The target is a MarR family transcriptional regulator from Bradyrhizobium.

Target sequence: MSKSASAGAQRDAAKQESEIGLGELENHLGYFLRRLQHWVFRDANAALAAVDLDVILYSILETIAANPGTTQIAVAGALGIERARMVALLDGLQDAGLIVRARSEQDRRAHALGLTPRGRIILKKANALVAAHEKRVARRLGVDNYRRALAALSQFETG

Starting minibinder: NKELRKIYQIKFELFLKIFDIILADFKKYLKENDDDETIEKYLSLLSKTANYIEYYYEQIEKAA

Folding the sequences together gives this model.
């Protein structure tokens, strides 16, 4: 009782033969990671547009929410964002009324970051949209592949 | 004015809790399910709840 499995394998093989060959890239994890990241970010940014955010701005708000009283230097480091760009992004978020900055008691040259009530409301909406986005990622990869990929990738340390 | 602001604050906090309950239920649903119509219903309900949160936040600001 393997005809449907055999037919599926035959269609996949025929489809593969009609596509552009990738040579050694078919064995390169980095190539596929870049393709996946491109799709994932495009889908996430499209979802977050409903609340006037993108993945970068969402990541900043979520990091602040998860780390009350954090500083812009700490957030920039955690997200790999260049310092001057982080300043501009935080200025924009503050101008939009989503964050506040206060002088840190431990370092008067640093500002402690927090979300405003509006920032918390926007982040709540964003988190719902991201939950649906993550389900679309899982659907595209298959649930088991999604789980294995997340488990493997989350083990990677950048340091 | 202070009394009205306290009432709006209570309602604001109430709808924040309602939102969190619905979101937790949505995330629980998503662990084992992916029906697009059901996902859209959750997102609509969360959006409507967020509108109440925003409304009461605005009333708090007006009463300040």
């Amino acid at each position: 009782m393997s005809k449907s499995a055999s037919a599926g394998a035959q269609r996949d093989a025929a489809k593969q033969e009609s596509e552009i060959g990738l040579g050694e890239l078919e064995n390169h994890l980095g190539y596929f990671l870049r393709r996946l990241q491109h799709w994932v970010f495009r889908d996430a940014n499209a979802a977050l547009a409903a609340v006037d955010l993108d993945v970068i701005l969402y990541s900043i708000l979520e990091t602040i929410a998860a780390n009350p009283g954090t500083t812009q230097i700490a957030v920039a480091g955690a997200l790999g964002i260049e310092r001057a760009r982080m300043v501009a992004l935080l200025d924009g978020l503050q101008d939009a009324g989503l964050i506040v900055r206060a002088r840190s008691e431990q370092d008067r040259r640093a500002h402690a970051l927090g979300l405003t009530p509006r920032g918390r409301i926007i982040l709540k909406k964003a988190n719902a949209l991201v939950a649906a986005h993550e389900k679309r990622v899982a659907r595209r990869l298959g649930v088991d592949n999604y789980r294995r990929a997340l488990a493997a990738l989350s083990q990677f340390e950048t340091g | 004015n202070k009394e009205l602001r306290k009432i709006y604050q209570i309602k604001f906090e109430l709808f924040l809790k309602i939102f969190d309950i619905i979101l937790a239920d949505f995330k629980k649903y998503l662990k084992e399910n992916d029906d697009d119509e059901t996902i859209e219903k959750y997102l609509s309900l969360l959006s409507k709840t967020a509108n109440y949160i925003e409304y009461y936040y605005e009333q708090i600001e007006k009463a300040a």

All structures and binding outcomes here are computer predictions, not measurements.

The first variant is I53->M, in the binder's second helix, where isoleucine rests against the target's I121. Following this edit, the target is predicted to be bound better than by the starting design. M53 keeps I121 and also reaches target K124, while binder K27 picks up target A131. A longer, flexible side chain probably spans this surface more easily. This variant becomes the reference, meaning the best design so far, on which further edits are made.

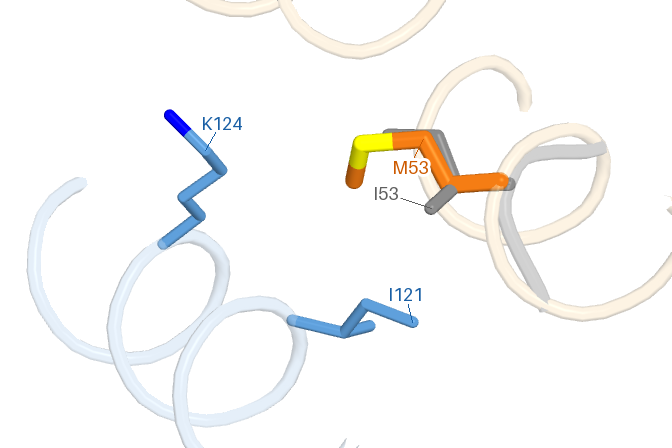
I53->M beside target I121 and K124, with the old side chain gray, the new one orange and target residues blue. These views use one predicted model apiece and draw its polar contacts as dashes; the text counts only contacts that most of the models share.

L46->M, also in helix 2, replaces a leucine that lies against target A128. The variant's predicted grip is no tighter or looser than before. Methionine makes the same contact, so either nonpolar side chain seems adequate. L46 stays.

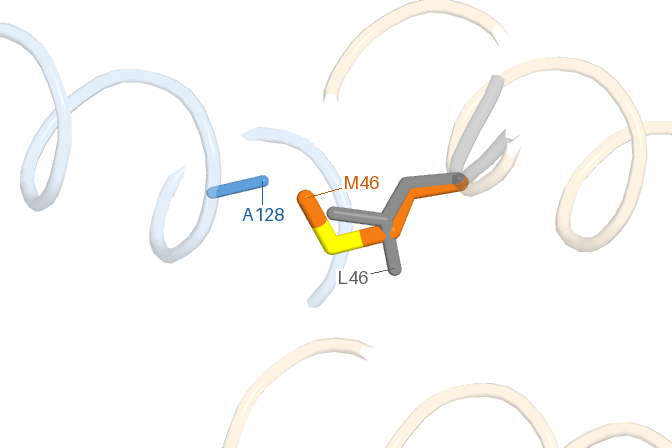
L46->M with target A128.

Near the start of helix 2, D36->V replaces an aspartate that forms a salt bridge with target R139. Compared with the reference, it is predicted to reduce affinity. Valine only grazes the arginine and has no charge to pair with it, which likely explains the loss. D36 is kept.

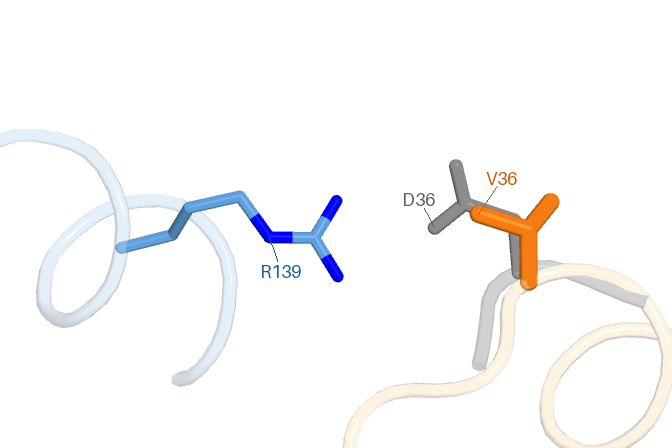
D36->V with target R139.

One turn along, I39->R changes a residue in marginal contact with target A132 and R139. Here, predicted binding suffers. The new arginine puts a positive charge near target R139, and the binder loses D36's salt bridge and D34's backbone hydrogen bond to that residue, plus L43's contact with target A128. Binder F12 and E13 gain contacts with target P117 and R120, respectively, but apparently too little to offset the repulsion. I39 remains.

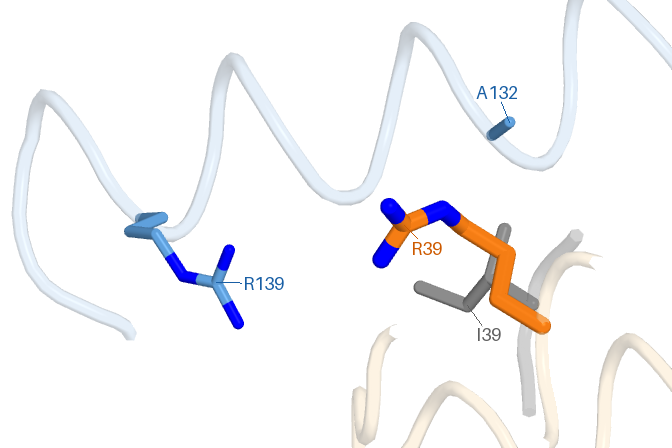
I39->R with target A132 and R139.

In helix 1, F19->H swaps the ring that leans on target K124. With this edit, the binder is expected to grip the target far worse. The model finds no reliable placement for it, so there are no new contacts to interpret. Plausibly, the smaller, more polar histidine covers the lysine's hydrocarbon stem poorly or weakens the binder's own core. F19 is retained.

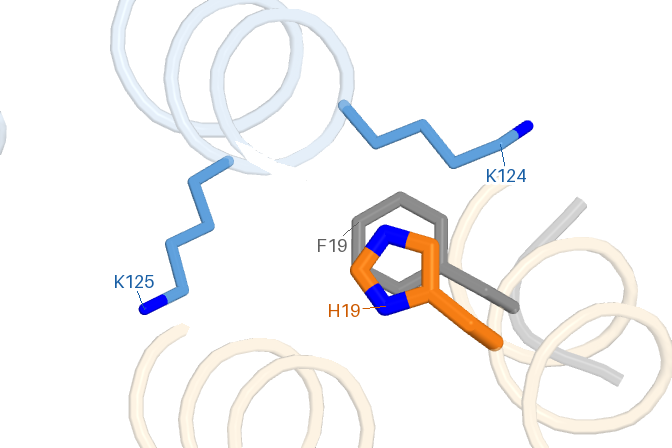
F19->H with target K124 and K125.

M53->F revisits the methionine touching target I121 and K124. After this edit, the target is predicted to be bound worse than by the reference. Phenylalanine holds only I121, and binder K27 and L43 lose target A131 and A128. Since methionine outperforms both branched isoleucine and a rigid ring, flexible reach seems to matter more than bulk. M53 stays.

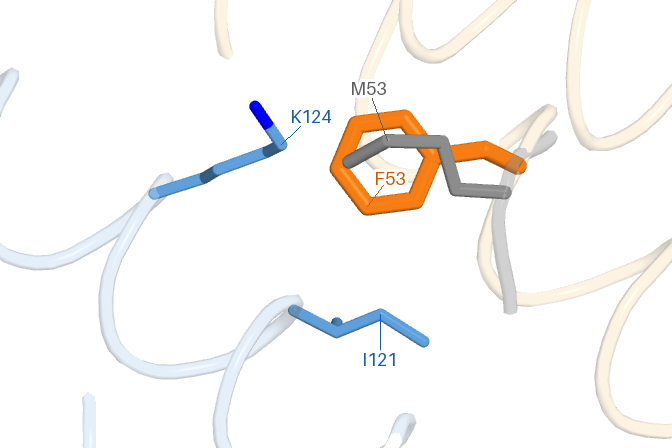
M53->F with target I121 and K124.

N51->Q lengthens a helix 2 residue that only brushes target K125. This variant's modelled grip is about the same as before. Glutamine has no persistent contact with the target, suggesting that little depends on this position in the current reference. N51 is left in place.

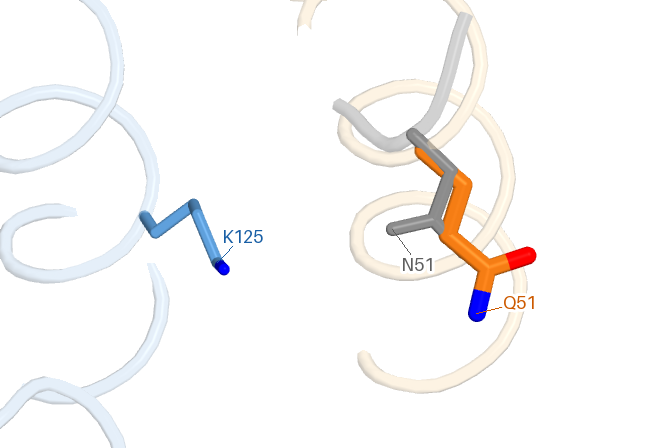
N51->Q with target K125.

D34->P falls in the loop between the binder's helices. The aspartate sits against target K135 and engages target R139 through both a salt bridge and a backbone hydrogen bond. Relative to the reference, the edit is predicted to lower affinity. No dependable bound arrangement emerges. Proline removes the charge and restricts the backbone, and either could undo the hold on R139. D34 is kept.

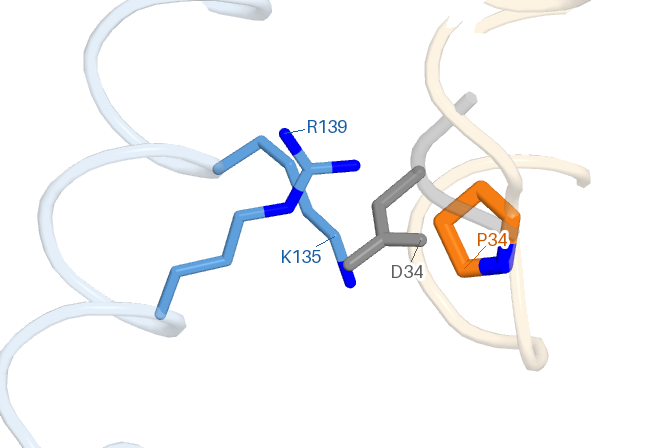
D34->P with target K135 and R139.

L43->K changes a helix 2 leucine that packs against target A128. In this case, predicted binding suffers badly. The model cannot settle on how the two proteins fit together. A likely cause is that lysine brings a charge onto a nonpolar patch, on a target face already rich in positive residues. L43 remains.

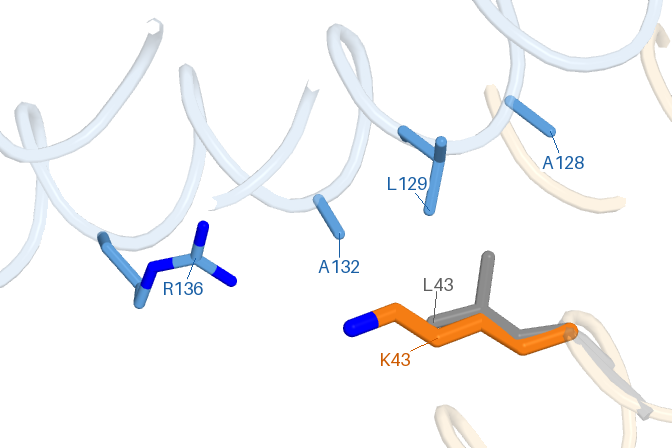
L43->K laid onto the earlier design's pose, with target A128, L129, A132 and R136.

E54->M replaces a helix 2 glutamate that touches target I121 and forms a salt bridge with target K125. With it, the binder is expected to grip about as well as the reference. Methionine gives up the bridge but packs against target R118, I121 and I122, and binder L43 gains target L129. Meanwhile, binder F26 and K27 lose target A131, and M53 loses target K124. The gains and losses appear to cancel, and E54 stays.

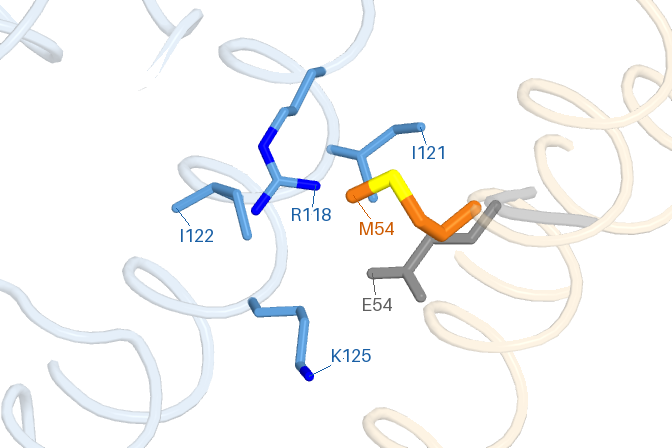
E54->M with target R118, I121, I122 and K125.

Back in helix 1, L16->D replaces a leucine resting on target K124. Following this edit, the target is predicted to be bound better than by the reference. Aspartate forms a salt bridge with that lysine, so this position seems better used to meet its charged tip than to supply nonpolar packing. D16 joins M53 in the reference.

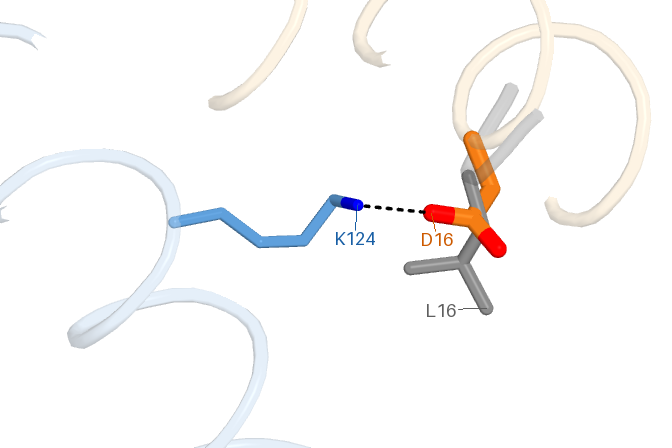
L16->D with target K124.

Y57->L, late in helix 2, replaces a tyrosine that contacts target P117. The variant's computed grip is tighter than before. Although smaller, leucine touches target R118 and I121 as well as P117, probably because it nestles into the target helix more closely than a flat ring can. L57 is carried forward.

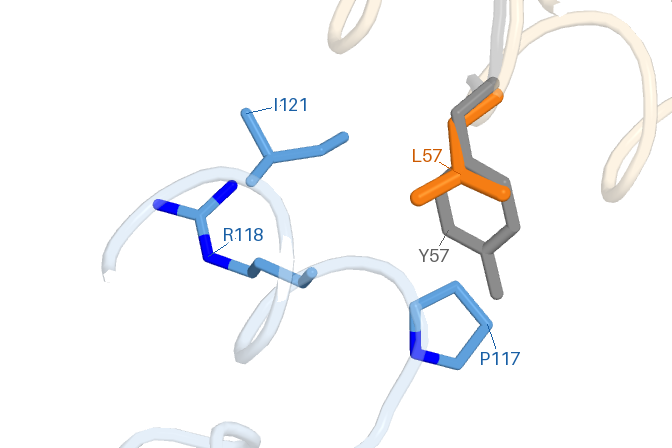
Y57->L with target P117, R118 and I121.

D20->L changes the other helix 1 aspartate that forms a salt bridge with target K124. Compared with the reference, it is predicted to reduce affinity. Leucine hardly meets the lysine, and the lost charge pair is the likely cost. At both 16 and 20, then, the predictions prefer aspartate to leucine. D20 is kept.

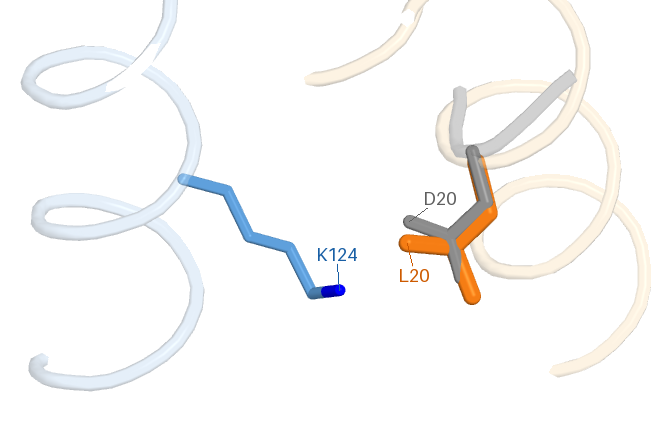
D20->L with target K124.

Midway along helix 2, S47->F replaces a serine in only glancing contact with target K125. On this change, predicted binding improves. The ring packs against target V51, K125 and L129, apparently covering nonpolar surface that serine leaves unused. Binder L46 also gains a contact with target A128, and E61 forms a salt bridge with target R118. F47 enters the reference.

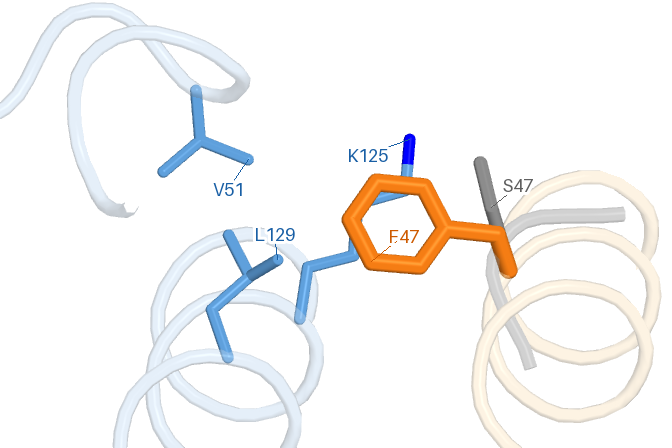
S47->F with target V51, K125 and L129.

K31->V, near the end of helix 1, replaces a lysine that skims target K135 and R147. With this edit, the binder is expected to grip about the same. Valine retains only a faint contact with K135. Removing a positive charge near two others might seem helpful, but the position is probably too peripheral to matter. K31 stays.

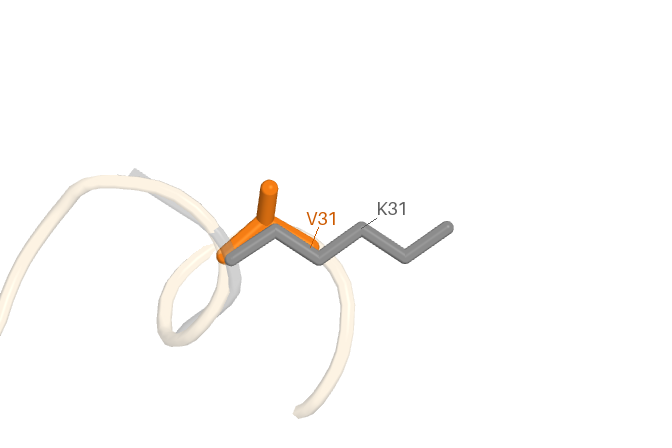
K31->V, with no target residue close enough to be drawn.

A50->Y enlarges a helix 2 residue that sits against target K125. After this edit, the target is predicted to be bound worse than by the reference. Tyrosine touches target I121, I122 and K125, and binder E54 gains a salt bridge with target R118. However, binder F26 loses target A131 and A132, and L46 loses target A128. The ring may prop the proteins apart, trading close packing elsewhere for local contacts. A50 is retained.

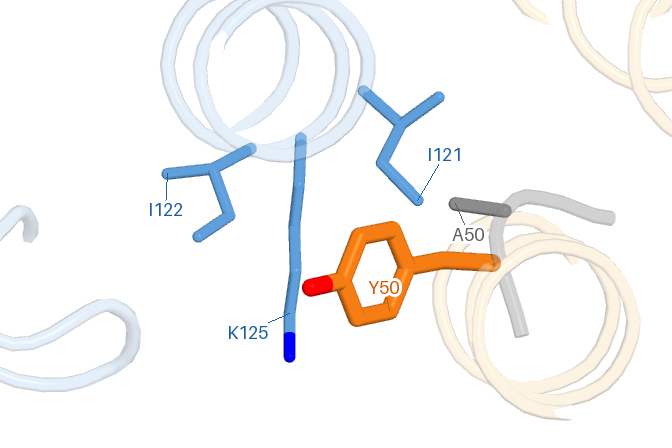
A50->Y with target I121, I122 and K125.

The best design overall is therefore L16->D/S47->F/I53->M/Y57->L. It is predicted to bind far better than the starting design, with a confidently modelled interface.

Final sequence: NKELRKIYQIKFELFDKIFDIILADFKKYLKENDDDETIEKYLSLLFKTANYMEYYLEQIEKAA

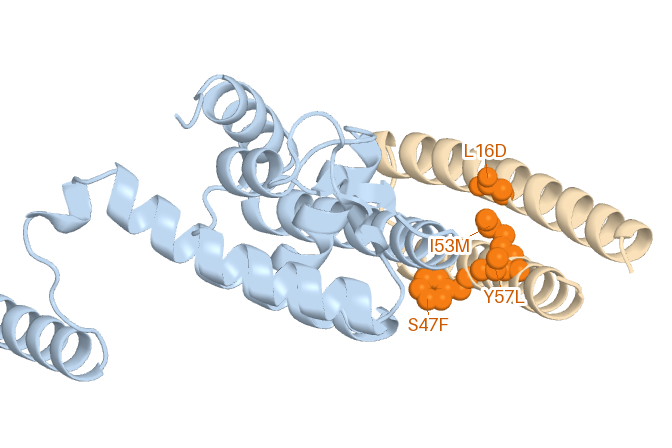
The whole final complex, with the target pale blue, the binder pale orange and side chains that differ from the start as orange spheres.

For this target, the predictions favor a binder that covers the nonpolar surface from P117 to A132 and pairs acidic residues with the surrounding positive charges. Binder D16 and D20 meet target K124, with D16 also reaching R120 in the final model, while binder D34 and D36 hold target R139. The packing comes from aromatic F19 on target K124, nonpolar L43 and L46 on A128, a large F47 over V51 and L129, flexible M53 on I121 and K124, and compact L57 by P117. Binder position 50 does better small, whereas 31, 46, 51 and 54 tolerate the replacements tried.

The predictions argue against removing the acids that face target K124 and R139, placing positive charge at binder 39 or 43, and putting histidine at 19 or proline at 34. Aromatic rings fare worse than the alternatives at 50, 53 and 57, so added bulk seems to pay only where it fills unused space without disturbing the rest of the interface.